Tuning a nanobody against an actinomycete carrier domain protein

The target is a carrier domain-containing protein from Actinomycetes; the sequence shown may be one domain of it.

Target sequence: MSDRKTQADIEDDLRKVIAEIFPHQQVELTSATPLFNGGLSLNSTQMIELTLAFETFYDIELEPELLTTENFATLGSLSELLEELLDDEVSPV

Starting nanobody sequence: QVQLQESGGGLVQAGGSLRLSCTTSGLTSSIRASSWFRQAPGEEREFVGAIRRLTGTTDYADSVKGRFTISRDNAKNTFYLQMNSLKTEDTAVYYCAAREERPTLNPEEYDYWGQGTQVTVSS

Predicted complex (target, then binder):
């Protein structure tokens, strides 16, 4: 049994994190859901809150260079970034 | 729909340096890992290193750590292998490869390959 989190697992984690820190939001959270400029429509303060929340959830620190509009565009794109960050091994033969 | 082409191979003396380039074209948005492999005569193709698309994180085979560096220039759709402190055992055909998942040591798992470029390190 593998403990490696997939993108789908991370999307589920982020749904829980978002529900906890933004308990009144009612936007459906799919892979395509925008985090700002539509969808959740988070402002800069809320993006910081979300970032701190998932850094705490995963016990990681996100490098500032990775805080890009492309990486934070949707739930899916953020989950892809986190999948790469949490998986630090090259697959064996 | 992804095409890769290596360049920069050649003859170099031991202790020297060489930089290989891999230019990518086509529908590259699905690529998650860009890797270098090498194959010496009579040997199997061996992993050299990789760079991950989203984080830019690099990984290297133990035999090249500290001597080889992978980097990229996204504006040029190109990634590079900088080879320093070259040894005669680095002599091989070098290939770039790409796949839609995290990097792997297993060359059979890569979907896209360049044609290879010869690197020869003389003593």
């Amino acid at each position: 049994m593998s403990d490696r989190k997939t993108q789908a697992d991370i999307e589920d984690d982020l749904r829980k994190v978002i529900a906890e820190i933004f308990p009144h939001q009612q936007v459906e959270l799919t892979s395509a859901t925008p985090l700002f400029n539509g969808g959740l429509s988070l402002n800069s303060t809320q993006m910081i809150e979300l970032t701190l929340a998932f850094e705490t959830f995963y016990d990681i620190e996100l490098e500032p260079e990775l805080l890009t509009t492309e990486n934070f565009a949707t739930l899916g794109s953020l989950s892809e970034l986190l999948e790469e960050l949490l998986d630090d091994e090259v697959s064996p033969v | 729909q992804v095409q890769l082409q290596e360049s920069g191979g050649g003859l170099v003396q031991a202790g020297g340096s060489l930089r290989l380039s891999c230019t990518t074209s086509g529908l590259t948005s699905s690529i998650r890992a860009s890797s270098w492999f090498r194959q010496a005569p009579g040997e199997e193709r061996e992993f050299v290193g990789a760079i991950r698309r989203l984080t830019g994180t690099t990984d290297y085979a133990d035999s090249v750590k500290g001597r080889f560096t992978i980097s990229r220039d996204n504006a040029k759709n190109t990634f590079y292998l900088q080879m320093n402190s070259l040894k005669t055992e680095d002599t091989a055909v070098y290939y770039c490869a790409a796949r839609e998942e995290r990097p792997t040591l297993n060359p059979e798992e890569y979907d896209y390959w360049g044609q290879g470029t010869q690197v020869t390190v003389s003593s």

All structures and binding effects described here are computed predictions; none has been measured. Residues are numbered sequentially along each chain as shown, not by an antibody scheme.

1. With respect to the target, does the starting nanobody bind more tightly when it carries two swaps, Thr55 to Ala in CDR2 and Pro103 to Met in CDR3?

Result: Yes, the double mutant is predicted to bind more tightly, and it becomes the baseline. Thr55 makes a side-chain H-bond to the target's Glu84, which Ala55 gives up. Ala55 still packs against Glu84 and Leu85 and keeps its backbone H-bond to Glu84. Pro103 rests on the target's Val90 and pairs backbone to backbone with Ser91; Met103 instead packs against Glu89 and makes a backbone H-bond to Arg4. The binder settles into a shifted pose in which its Arg52 gains a salt bridge with the target's Asp87. That new charge pairing may be part of the gain, but the two swaps can't be separated here.

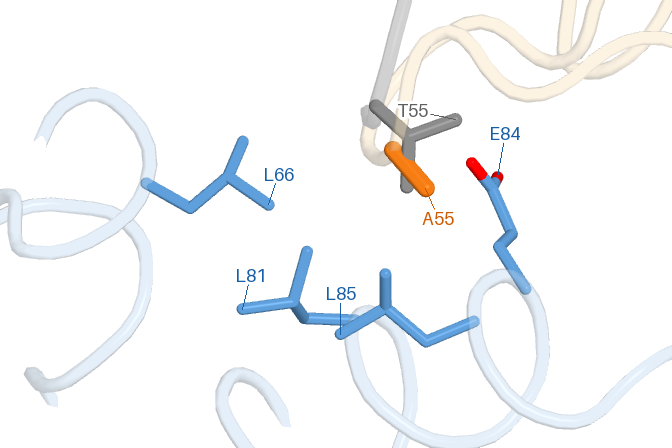
Thr55 to Ala, with the old side chain in gray, the new one in orange, and the target's Leu66, Leu81, Glu84 and Leu85 in blue. Each close-up shows one of several predicted models, with close polar atoms joined by dashes; some don't hold up in repeat predictions, and the text doesn't count them.

2. Up, down or flat: how does a mutant with Ala55 to Val in CDR2 and Asn106 to Val in CDR3 affect binding, compared with the baseline?

Result: Down, by prediction, so Ala55 and Asn106 stay. Val55 keeps everything Ala55 has: the backbone H-bond to the target's Glu84 and the packing on Glu84 and Leu85. Position 106 has no steady contact with the target before or after. The one recorded loss is at the binder's Arg32, in CDR1, which no longer packs against Glu84. Val is bulkier than Ala, so mild crowding at position 55 is possible, but the contacts alone don't explain the drop.

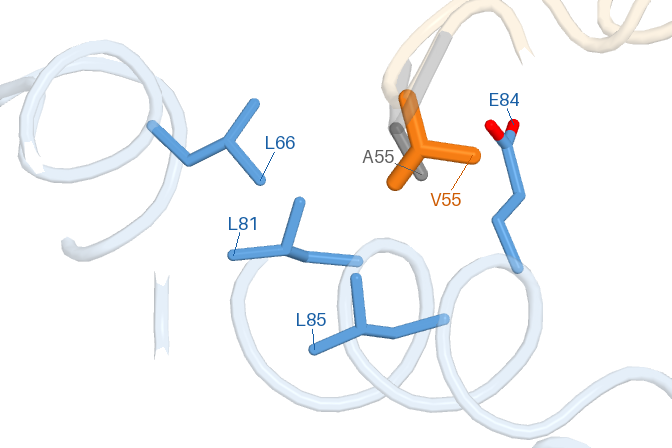
Ala55 to Val, shown with the target's Leu66, Leu81, Glu84 and Leu85.

3. What is the binding consequence of swapping Arg52 to His in CDR2 together with Met103 to Gln in CDR3?

Result: Decline, and a large one in the predictions. The baseline is kept. There, Arg52 packs against the target's Glu84 and Asp87 and forms a salt bridge with Asp87, while Met103 packs against Glu89 and holds Arg4 through a backbone H-bond. With both swaps in place, the modelling can't settle on a trustworthy arrangement, so the new contacts can't be read. Losing a firm positive charge beside two acids is a plausible cause, since His is often neutral. How much Gln103 adds is unclear from this pair.

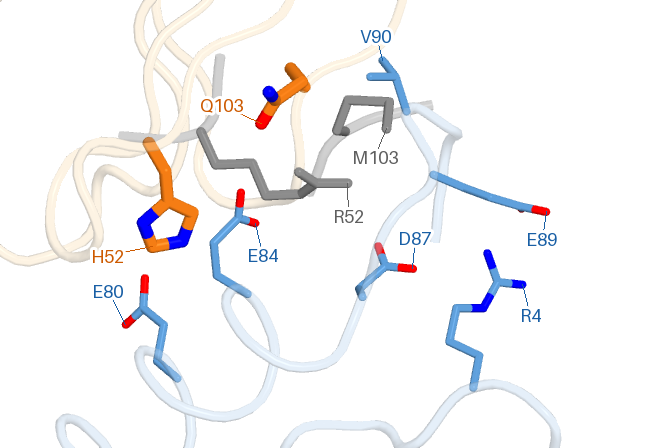
Arg52 to His and Met103 to Gln, with the target's Arg4, Glu80, Glu84, Asp87, Glu89 and Val90.

4. Does Arg52 to His, now as the only swap, make this binder a better binder than the baseline?

Result: No, a worse one, according to the predictions, though the fall is smaller than it was for the pair. Arg52 remains in the baseline. His52 still packs against the target's Glu84 and Asp87, but the salt bridge with Asp87 is gone. Elsewhere, Arg32 stops packing against Glu84 and Met103 loses its backbone H-bond to Arg4, while Met103 picks up packing on Val90 and Arg102 on Asp87. The likeliest reason is charge: touching the acids seems to be worth less than pairing with one.

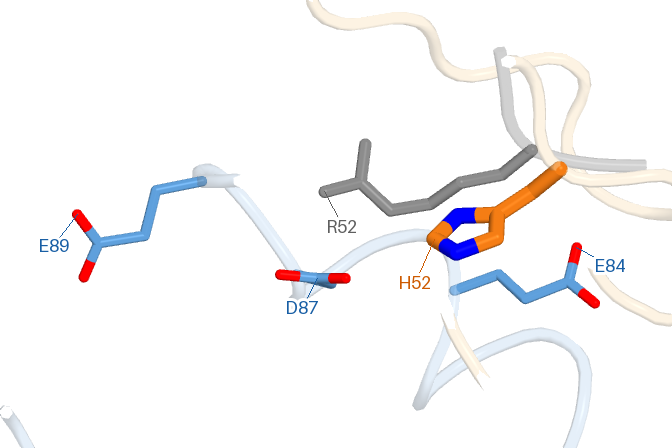
Arg52 to His, shown with the target's Glu84, Asp87 and Glu89.

5. Is the combination of Met103 to Glu and Leu105 to Thr, both in CDR3, favourable or unfavourable for binding?

Result: Unfavourable, the model predicts, and neither swap is carried forward. In the baseline, Met103 packs against the target's Glu89 and Leu105 against Glu89 and Val90. In the mutant, neither Glu103 nor Thr105 keeps a steady contact. The pose shifts as well, costing Arg32 its salt bridge with Glu84 and Arg102 its packing on Arg4 and its H-bond to the backbone of Lys5. Placing a negative Glu where Met had sat against the target's own Glu89 probably invites repulsion, though the share due to Thr105 is unknown.

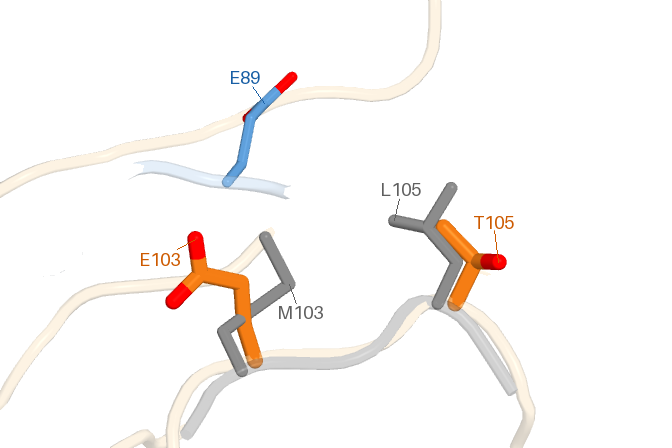
Met103 to Glu and Leu105 to Thr, with the old binder laid onto the new pose and the target's Glu89 drawn.

6. With respect to the target, does a mutant with Arg52 to Lys in CDR2 and Arg102 to Asp in CDR3 bind more tightly than the baseline?

Result: No; binding is predicted to be far weaker, and both arginines stay. Arg52 has its salt bridge with the target's Asp87. Arg102 has one with Glu83, plus an H-bond to the backbone of Lys5, although it also sits close to the like-charged Arg4. No dependable pose emerges for the mutant, so its contacts are unknown. Lys at least keeps the positive charge at 52, whereas Asp reverses the charge at 102 next to an acidic residue, which may well be the heavier blow. The pair doesn't prove it.

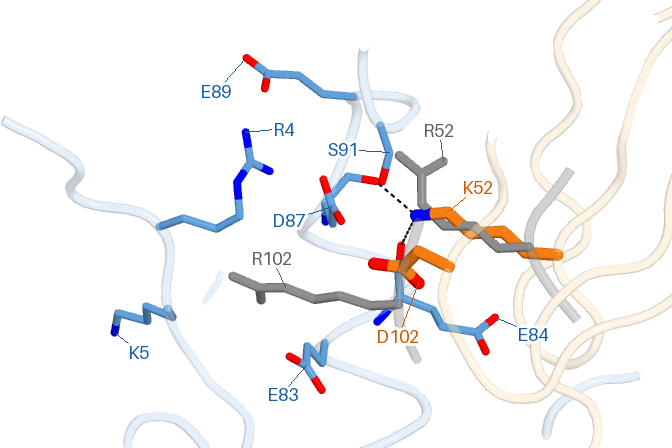
Arg102 to Asp and Arg52 to Lys, with the target's Arg4, Lys5, Glu83, Glu84, Asp87, Glu89 and Ser91.

7. Up, down or flat: what happens to binding when Leu54 becomes Ile and Asp59 becomes Tyr, both in CDR2?

Result: Down, and steeply, in the predictions. Leu54 and Asp59 remain. In the baseline, Leu54 packs against the target's Glu80, Leu81 and Glu84 and makes a backbone H-bond to Glu84, while Asp59 only grazes Asp87. The mutant has no reliable modelled pose. Leu to Ile is a gentle change in size and greasiness, and Asp to Tyr a much larger one, but without readable contacts the cause stays open.

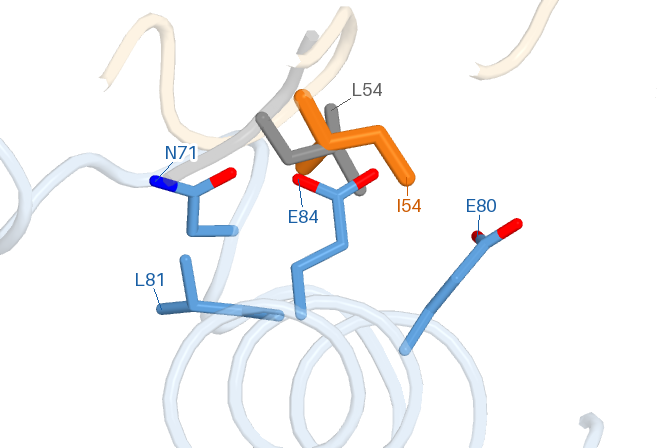
Leu54 to Ile, shown with the target's Asn71, Glu80, Leu81 and Glu84.

8. What does the single swap Arg102 to Ser in CDR3 do to binding?

Result: None; the mutant is predicted to bind about as well as the baseline, which is left unchanged. Arg102 has a salt bridge with the target's Glu83 and an H-bond to the backbone of Lys5, but it also crowds the like-charged Arg4. Ser102 makes only slight contact with Arg4 and Glu83. Meanwhile the binder's Arg32 turns to Glu80, gaining a salt bridge and packing there while giving up its packing on Glu84, and Leu105 loses Val90. A fair inference is that the new charge pairing at Arg32 offsets the one lost at 102.

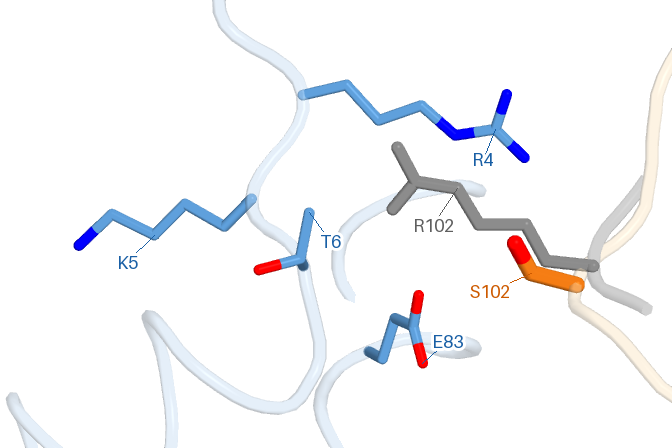
Arg102 to Ser, shown with the target's Arg4, Lys5, Thr6 and Glu83.

9. Does Leu105 to Ala in CDR3 make this binder a better binder?

Result: Yes, it does, by prediction, and Ala105 joins Ala55 and Met103 in the baseline. Leu105 packs against the target's Glu89 and Val90; the much smaller Ala105 packs against Pro92 instead. The other change is at the binder's Arg102, which adds a salt bridge with Asp87 to the one it has with Glu83. That extra charge pairing may more than repay the greasy contact given up by Leu.

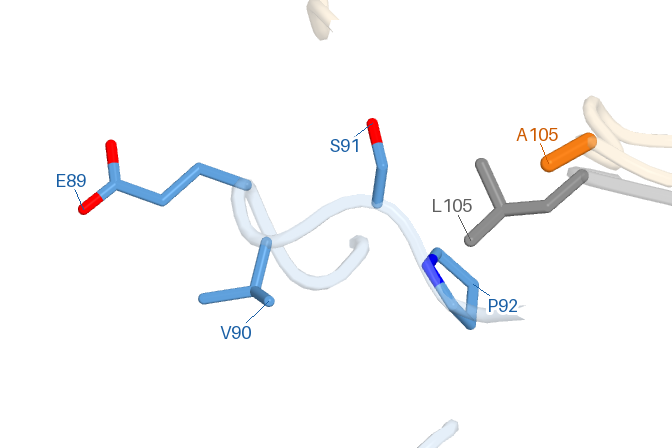
Leu105 to Ala, shown with the target's Glu89, Val90, Ser91 and Pro92.

10. Is a mutant with Ala55 to Val in CDR2 and Arg102 to Tyr in CDR3 favourable or unfavourable for binding, measured against the new baseline?

Result: Unfavourable, strongly so in the predictions, and the baseline stands. Val55 keeps the contacts of Ala55 and adds packing on the target's Leu66. Tyr102 touches Arg4, Glu83, Glu84 and Asp87 and makes an H-bond to Asp87, but the salt bridges of Arg102 with Glu83 and Asp87 are gone. Arg32 also loses its salt bridge with Glu84, and Met103 its backbone H-bond to Arg4. More surface contact with less charge pairing looks like a poor trade here, though neither swap is isolated.

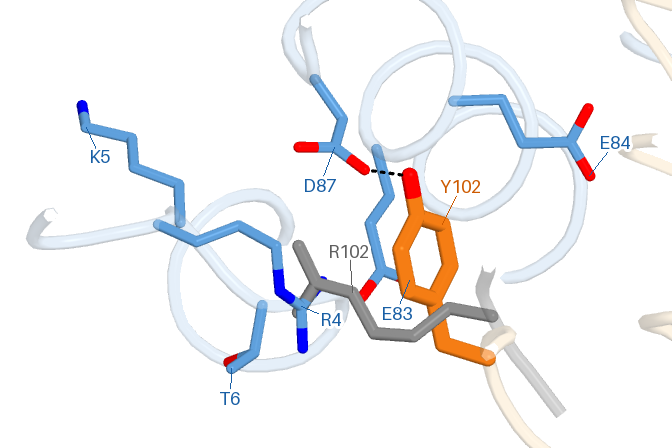
Arg102 to Tyr, shown with the target's Arg4, Lys5, Thr6, Glu83, Glu84 and Asp87.

11. With respect to the target, does the binder hold on more tightly with Arg102 to Trp and Met103 to Thr, neighbours in CDR3?

Result: No, binding is predicted to be much weaker, and Arg102 and Met103 are retained. Trp102 packs against the target's Arg4 and Asp87 but can't replace the salt bridges Arg102 makes with Glu83 and Asp87. Thr103 trades Met103's backbone H-bond to Arg4 for an H-bond to Asp87. There are gains elsewhere, including H-bonds from Arg32 to the backbone of Glu80 and from Arg52 to the backbone of Asp87, yet they don't rescue the mutant. The neutral Trp is a reasonable suspect, with Thr103 as a possible accomplice.

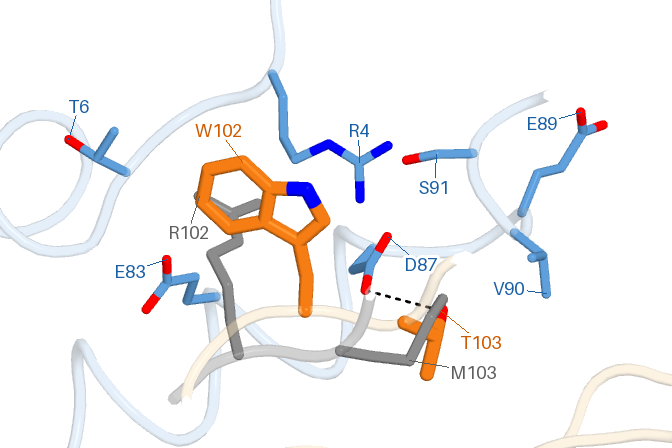
Arg102 to Trp and Met103 to Thr, with the target's Arg4, Thr6, Glu83, Asp87, Glu89, Val90 and Ser91.

12. Up, down or flat: how do Asp59 to Asn in CDR2 and Ala105 to Pro in CDR3 together affect binding?

Result: Down, the predictions say, so Asp59 and Ala105 stay. Asp59 packs against the target's Glu89, while Asn59 only brushes Asp88 and Ser91. Ala105 packs against Pro92, while Pro105 finds no steady contact. Arg32 gains packing on Glu80, but Arg102 loses its salt bridge with Asp87. The lost packing and charge pairing fit the decline, without showing which swap is responsible.

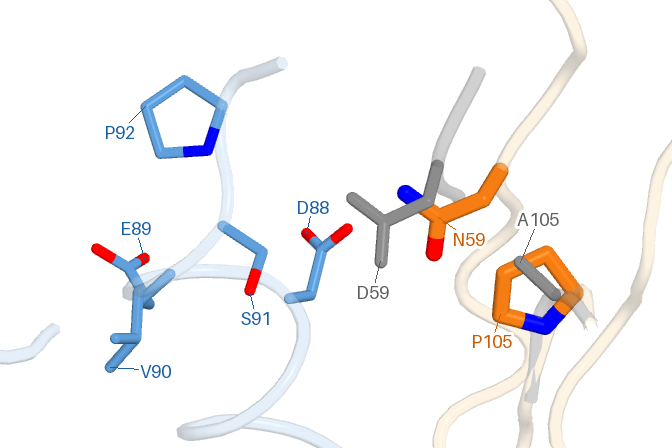
Asp59 to Asn and Ala105 to Pro, with the target's Asp88, Glu89, Val90, Ser91 and Pro92.

13. What follows for binding from Arg53 to Ile in CDR2 combined with Arg102 to Lys in CDR3?

Result: Decline, by prediction, and neither swap is kept. Position 53 touches the target through a backbone H-bond to Glu84, and Ile53 retains it. Lys102 keeps the salt bridge with the target's Glu83 but loses the one with Asp87, along with the H-bond to the backbone of Lys5. It also stays close to the like-charged Arg4. The contacts therefore point towards position 102, where Lys carries the same charge as Arg but makes fewer polar contacts.

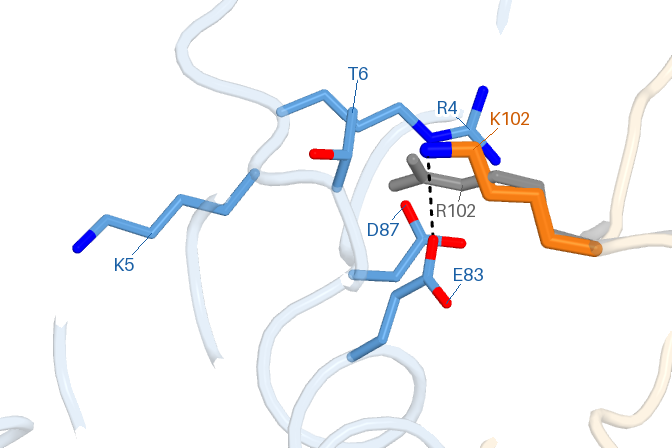
Arg102 to Lys, shown with the target's Arg4, Lys5, Thr6, Glu83 and Asp87.

14. Does pairing Arg53 to Thr with Asp59 to Pro, both in CDR2, make a better binder?

Result: No, it's no different as far as the predictions can tell, and the baseline is unchanged. Thr53 barely meets the target's Glu84 and lacks the backbone H-bond of Arg53. Pro59 packs against Val90 where Asp59 packs against Glu89. Arg52 gains an H-bond to the backbone of Glu89, while Arg102 loses its salt bridge with Asp87. Gains and losses may simply cancel, which would suit two positions at the edge of the contact.

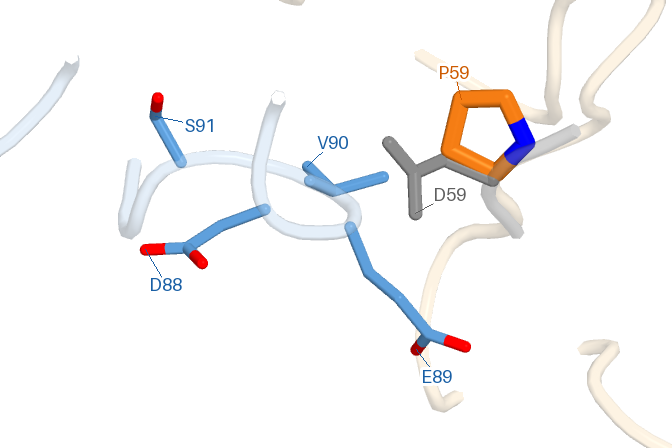
Asp59 to Pro, shown with the target's Asp88, Glu89, Val90 and Ser91.

15. Is it favourable or unfavourable to swap Ala55 to Thr in CDR2 and Met103 to Pro in CDR3, the residues the starting design had there?

Result: Unfavourable, with a large predicted loss, so Ala55 and Met103 remain. Thr55 does regain a side-chain H-bond to the target's Glu84, on top of the contacts Ala55 already makes. Pro103, however, has no steady contact, and Met103's backbone H-bond to Arg4 disappears. The pose shifts, Arg32 loses its salt bridge with Glu84, and Arg102 loses its H-bond to the backbone of Lys5 and its packing on Glu83. One extra H-bond at 55 apparently can't make up for losses this widespread.

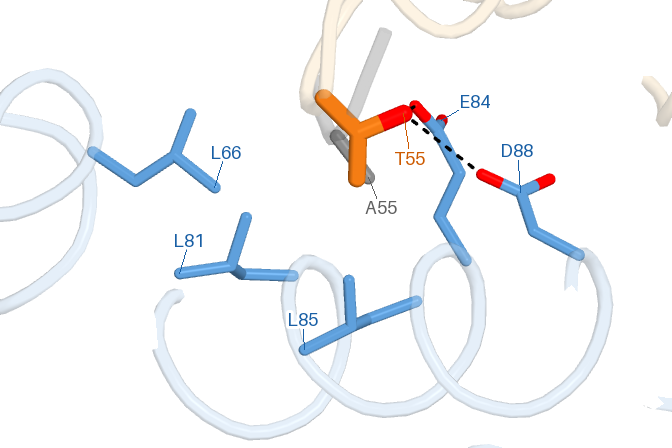
Ala55 to Thr, shown with the target's Leu66, Leu81, Glu84, Leu85 and Asp88.

16. With respect to the target, does a mutant with Arg52 to Ile and Leu54 to Asn, both in CDR2, bind more tightly than the baseline?

Result: No; it is predicted to bind far more weakly, and both residues stay as they were. The baseline has Arg52 in a salt bridge with the target's Asp87 and Leu54 packed on Glu80, Leu81 and Glu84. The mutant yields no pose worth reading. Ile52 removes a positive charge that faces acids, which probably hurts, while the part played by Asn54 can't be judged.

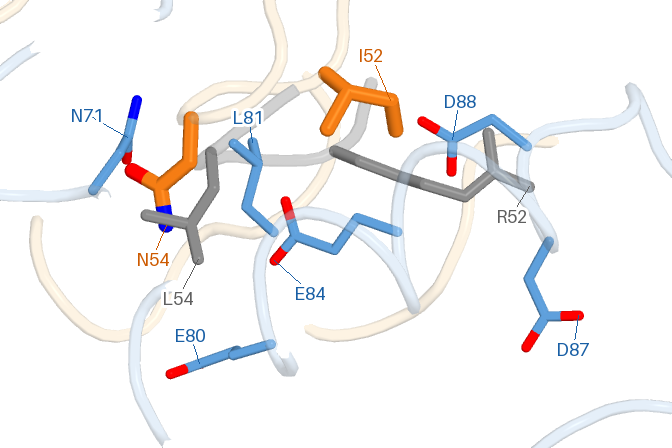
Leu54 to Asn and Arg52 to Ile, with the target's Asn71, Glu80, Leu81, Glu84, Asp87 and Asp88.

17. Up, down or flat: how does Arg102 to Asn in CDR3, on its own, affect binding?

Result: Down, in the predictions, and Arg102 stays in the baseline. Asn102 makes an H-bond to the target's Asp87. It gives up the salt bridges with Glu83 and Asp87, the H-bond to the backbone of Lys5, and the packing on Arg4 and Glu83. Relief from the like-charged Arg4 seems too small a return for losing both charge pairings.

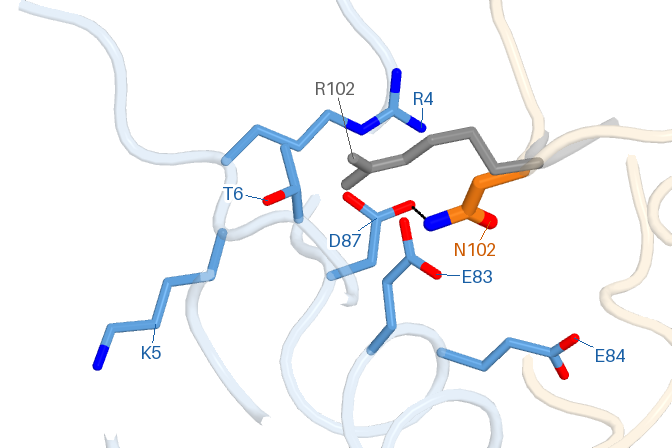
Arg102 to Asn, shown with the target's Arg4, Lys5, Thr6, Glu83, Glu84 and Asp87.

18. What is the binding consequence of Leu54 to Arg in CDR2 together with Arg102 to Asn in CDR3?

Result: Improvement, by prediction, and both swaps enter the baseline. Leu54 packs against the target's Glu80, Leu81 and Glu84. Arg54 keeps that packing and the backbone H-bond to Glu84, then adds a salt bridge with Glu80, H-bonds to Asn71 and to the backbone of Glu70, and packing on Asn71 and Ser77. Asn102 makes an H-bond to Asp87 and packs against Glu83. Since Asn102 alone is predicted to weaken binding, Arg54 very likely supplies the gain, through its charge and reach. Arg54 alongside Arg102 remains untested.

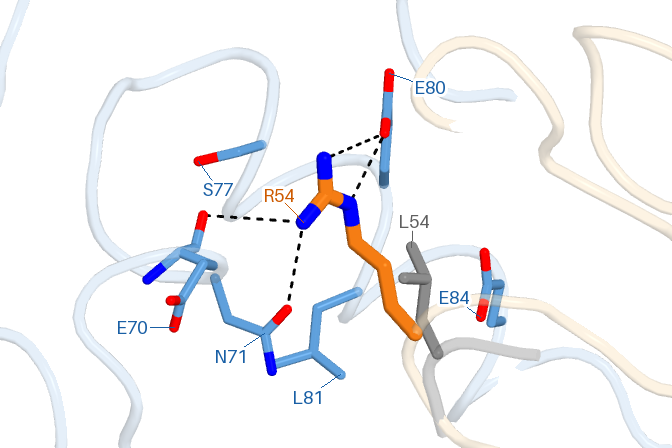
Leu54 to Arg, shown with the target's Glu70, Asn71, Ser77, Glu80, Leu81 and Glu84.

This last mutant is the overall best, predicted to bind far better than the starting design. It carries five swaps: Leu54 to Arg, Thr55 to Ala, Arg102 to Asn, Pro103 to Met and Leu105 to Ala.

Final nanobody sequence: QVQLQESGGGLVQAGGSLRLSCTTSGLTSSIRASSWFRQAPGEEREFVGAIRRRAGTTDYADSVKGRFTISRDNAKNTFYLQMNSLKTEDTAVYYCAAREENMTANPEEYDYWGQGTQVTVSS

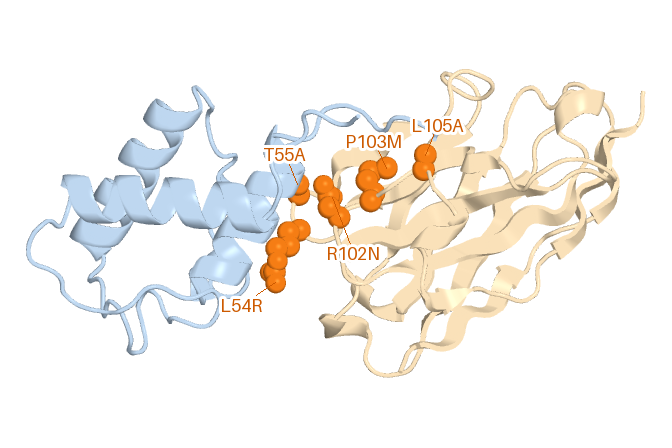
The whole final complex, with the target in pale blue, the binder in pale orange, and the side chains that differ from the start as orange spheres.

What this target wants from a binder, as far as the predictions show, is positive charge set against its acidic surface. In the final model, the binder's Arg32 pairs with the target's Glu80, Glu83 and Glu84, Arg52 with Asp87, and Arg54 with Glu80. Arg32 was never varied, so its importance is inferred from its contacts alone. Position 52 is better tested: His alone is predicted to weaken binding, and Lys and Ile fare badly in pairs, so Arg is the safe choice. Position 54 favors a long, positive side chain that can also pack; Ile and Asn did poorly there, but only with partners.

Position 55 favors something small. Ala is in the best design, and mutants with Val or Thr lose ground, though always alongside another swap. Position 102 depends on its surroundings. Ser matches Arg in an earlier baseline, Asn is worse alone yet acceptable beside Arg54, and the pairs containing Asp, Tyr or Trp are predicted to be much weaker. An acid or a large aromatic is therefore a risky bet there.

At position 103 the predictions favor Met over Gln, Glu, Thr and Pro, none of them tested alone. At 105 they favor Ala over Leu, while Thr and Pro appear only in weaker pairs. Positions 53, 59 and 106 remain unsettled, because every swap there came with another. The general advice is to place arginines where they can reach the target's acids, keep 55 and 105 small, avoid adding negative charge near those acids, and not to trade a salt bridge for mere surface contact.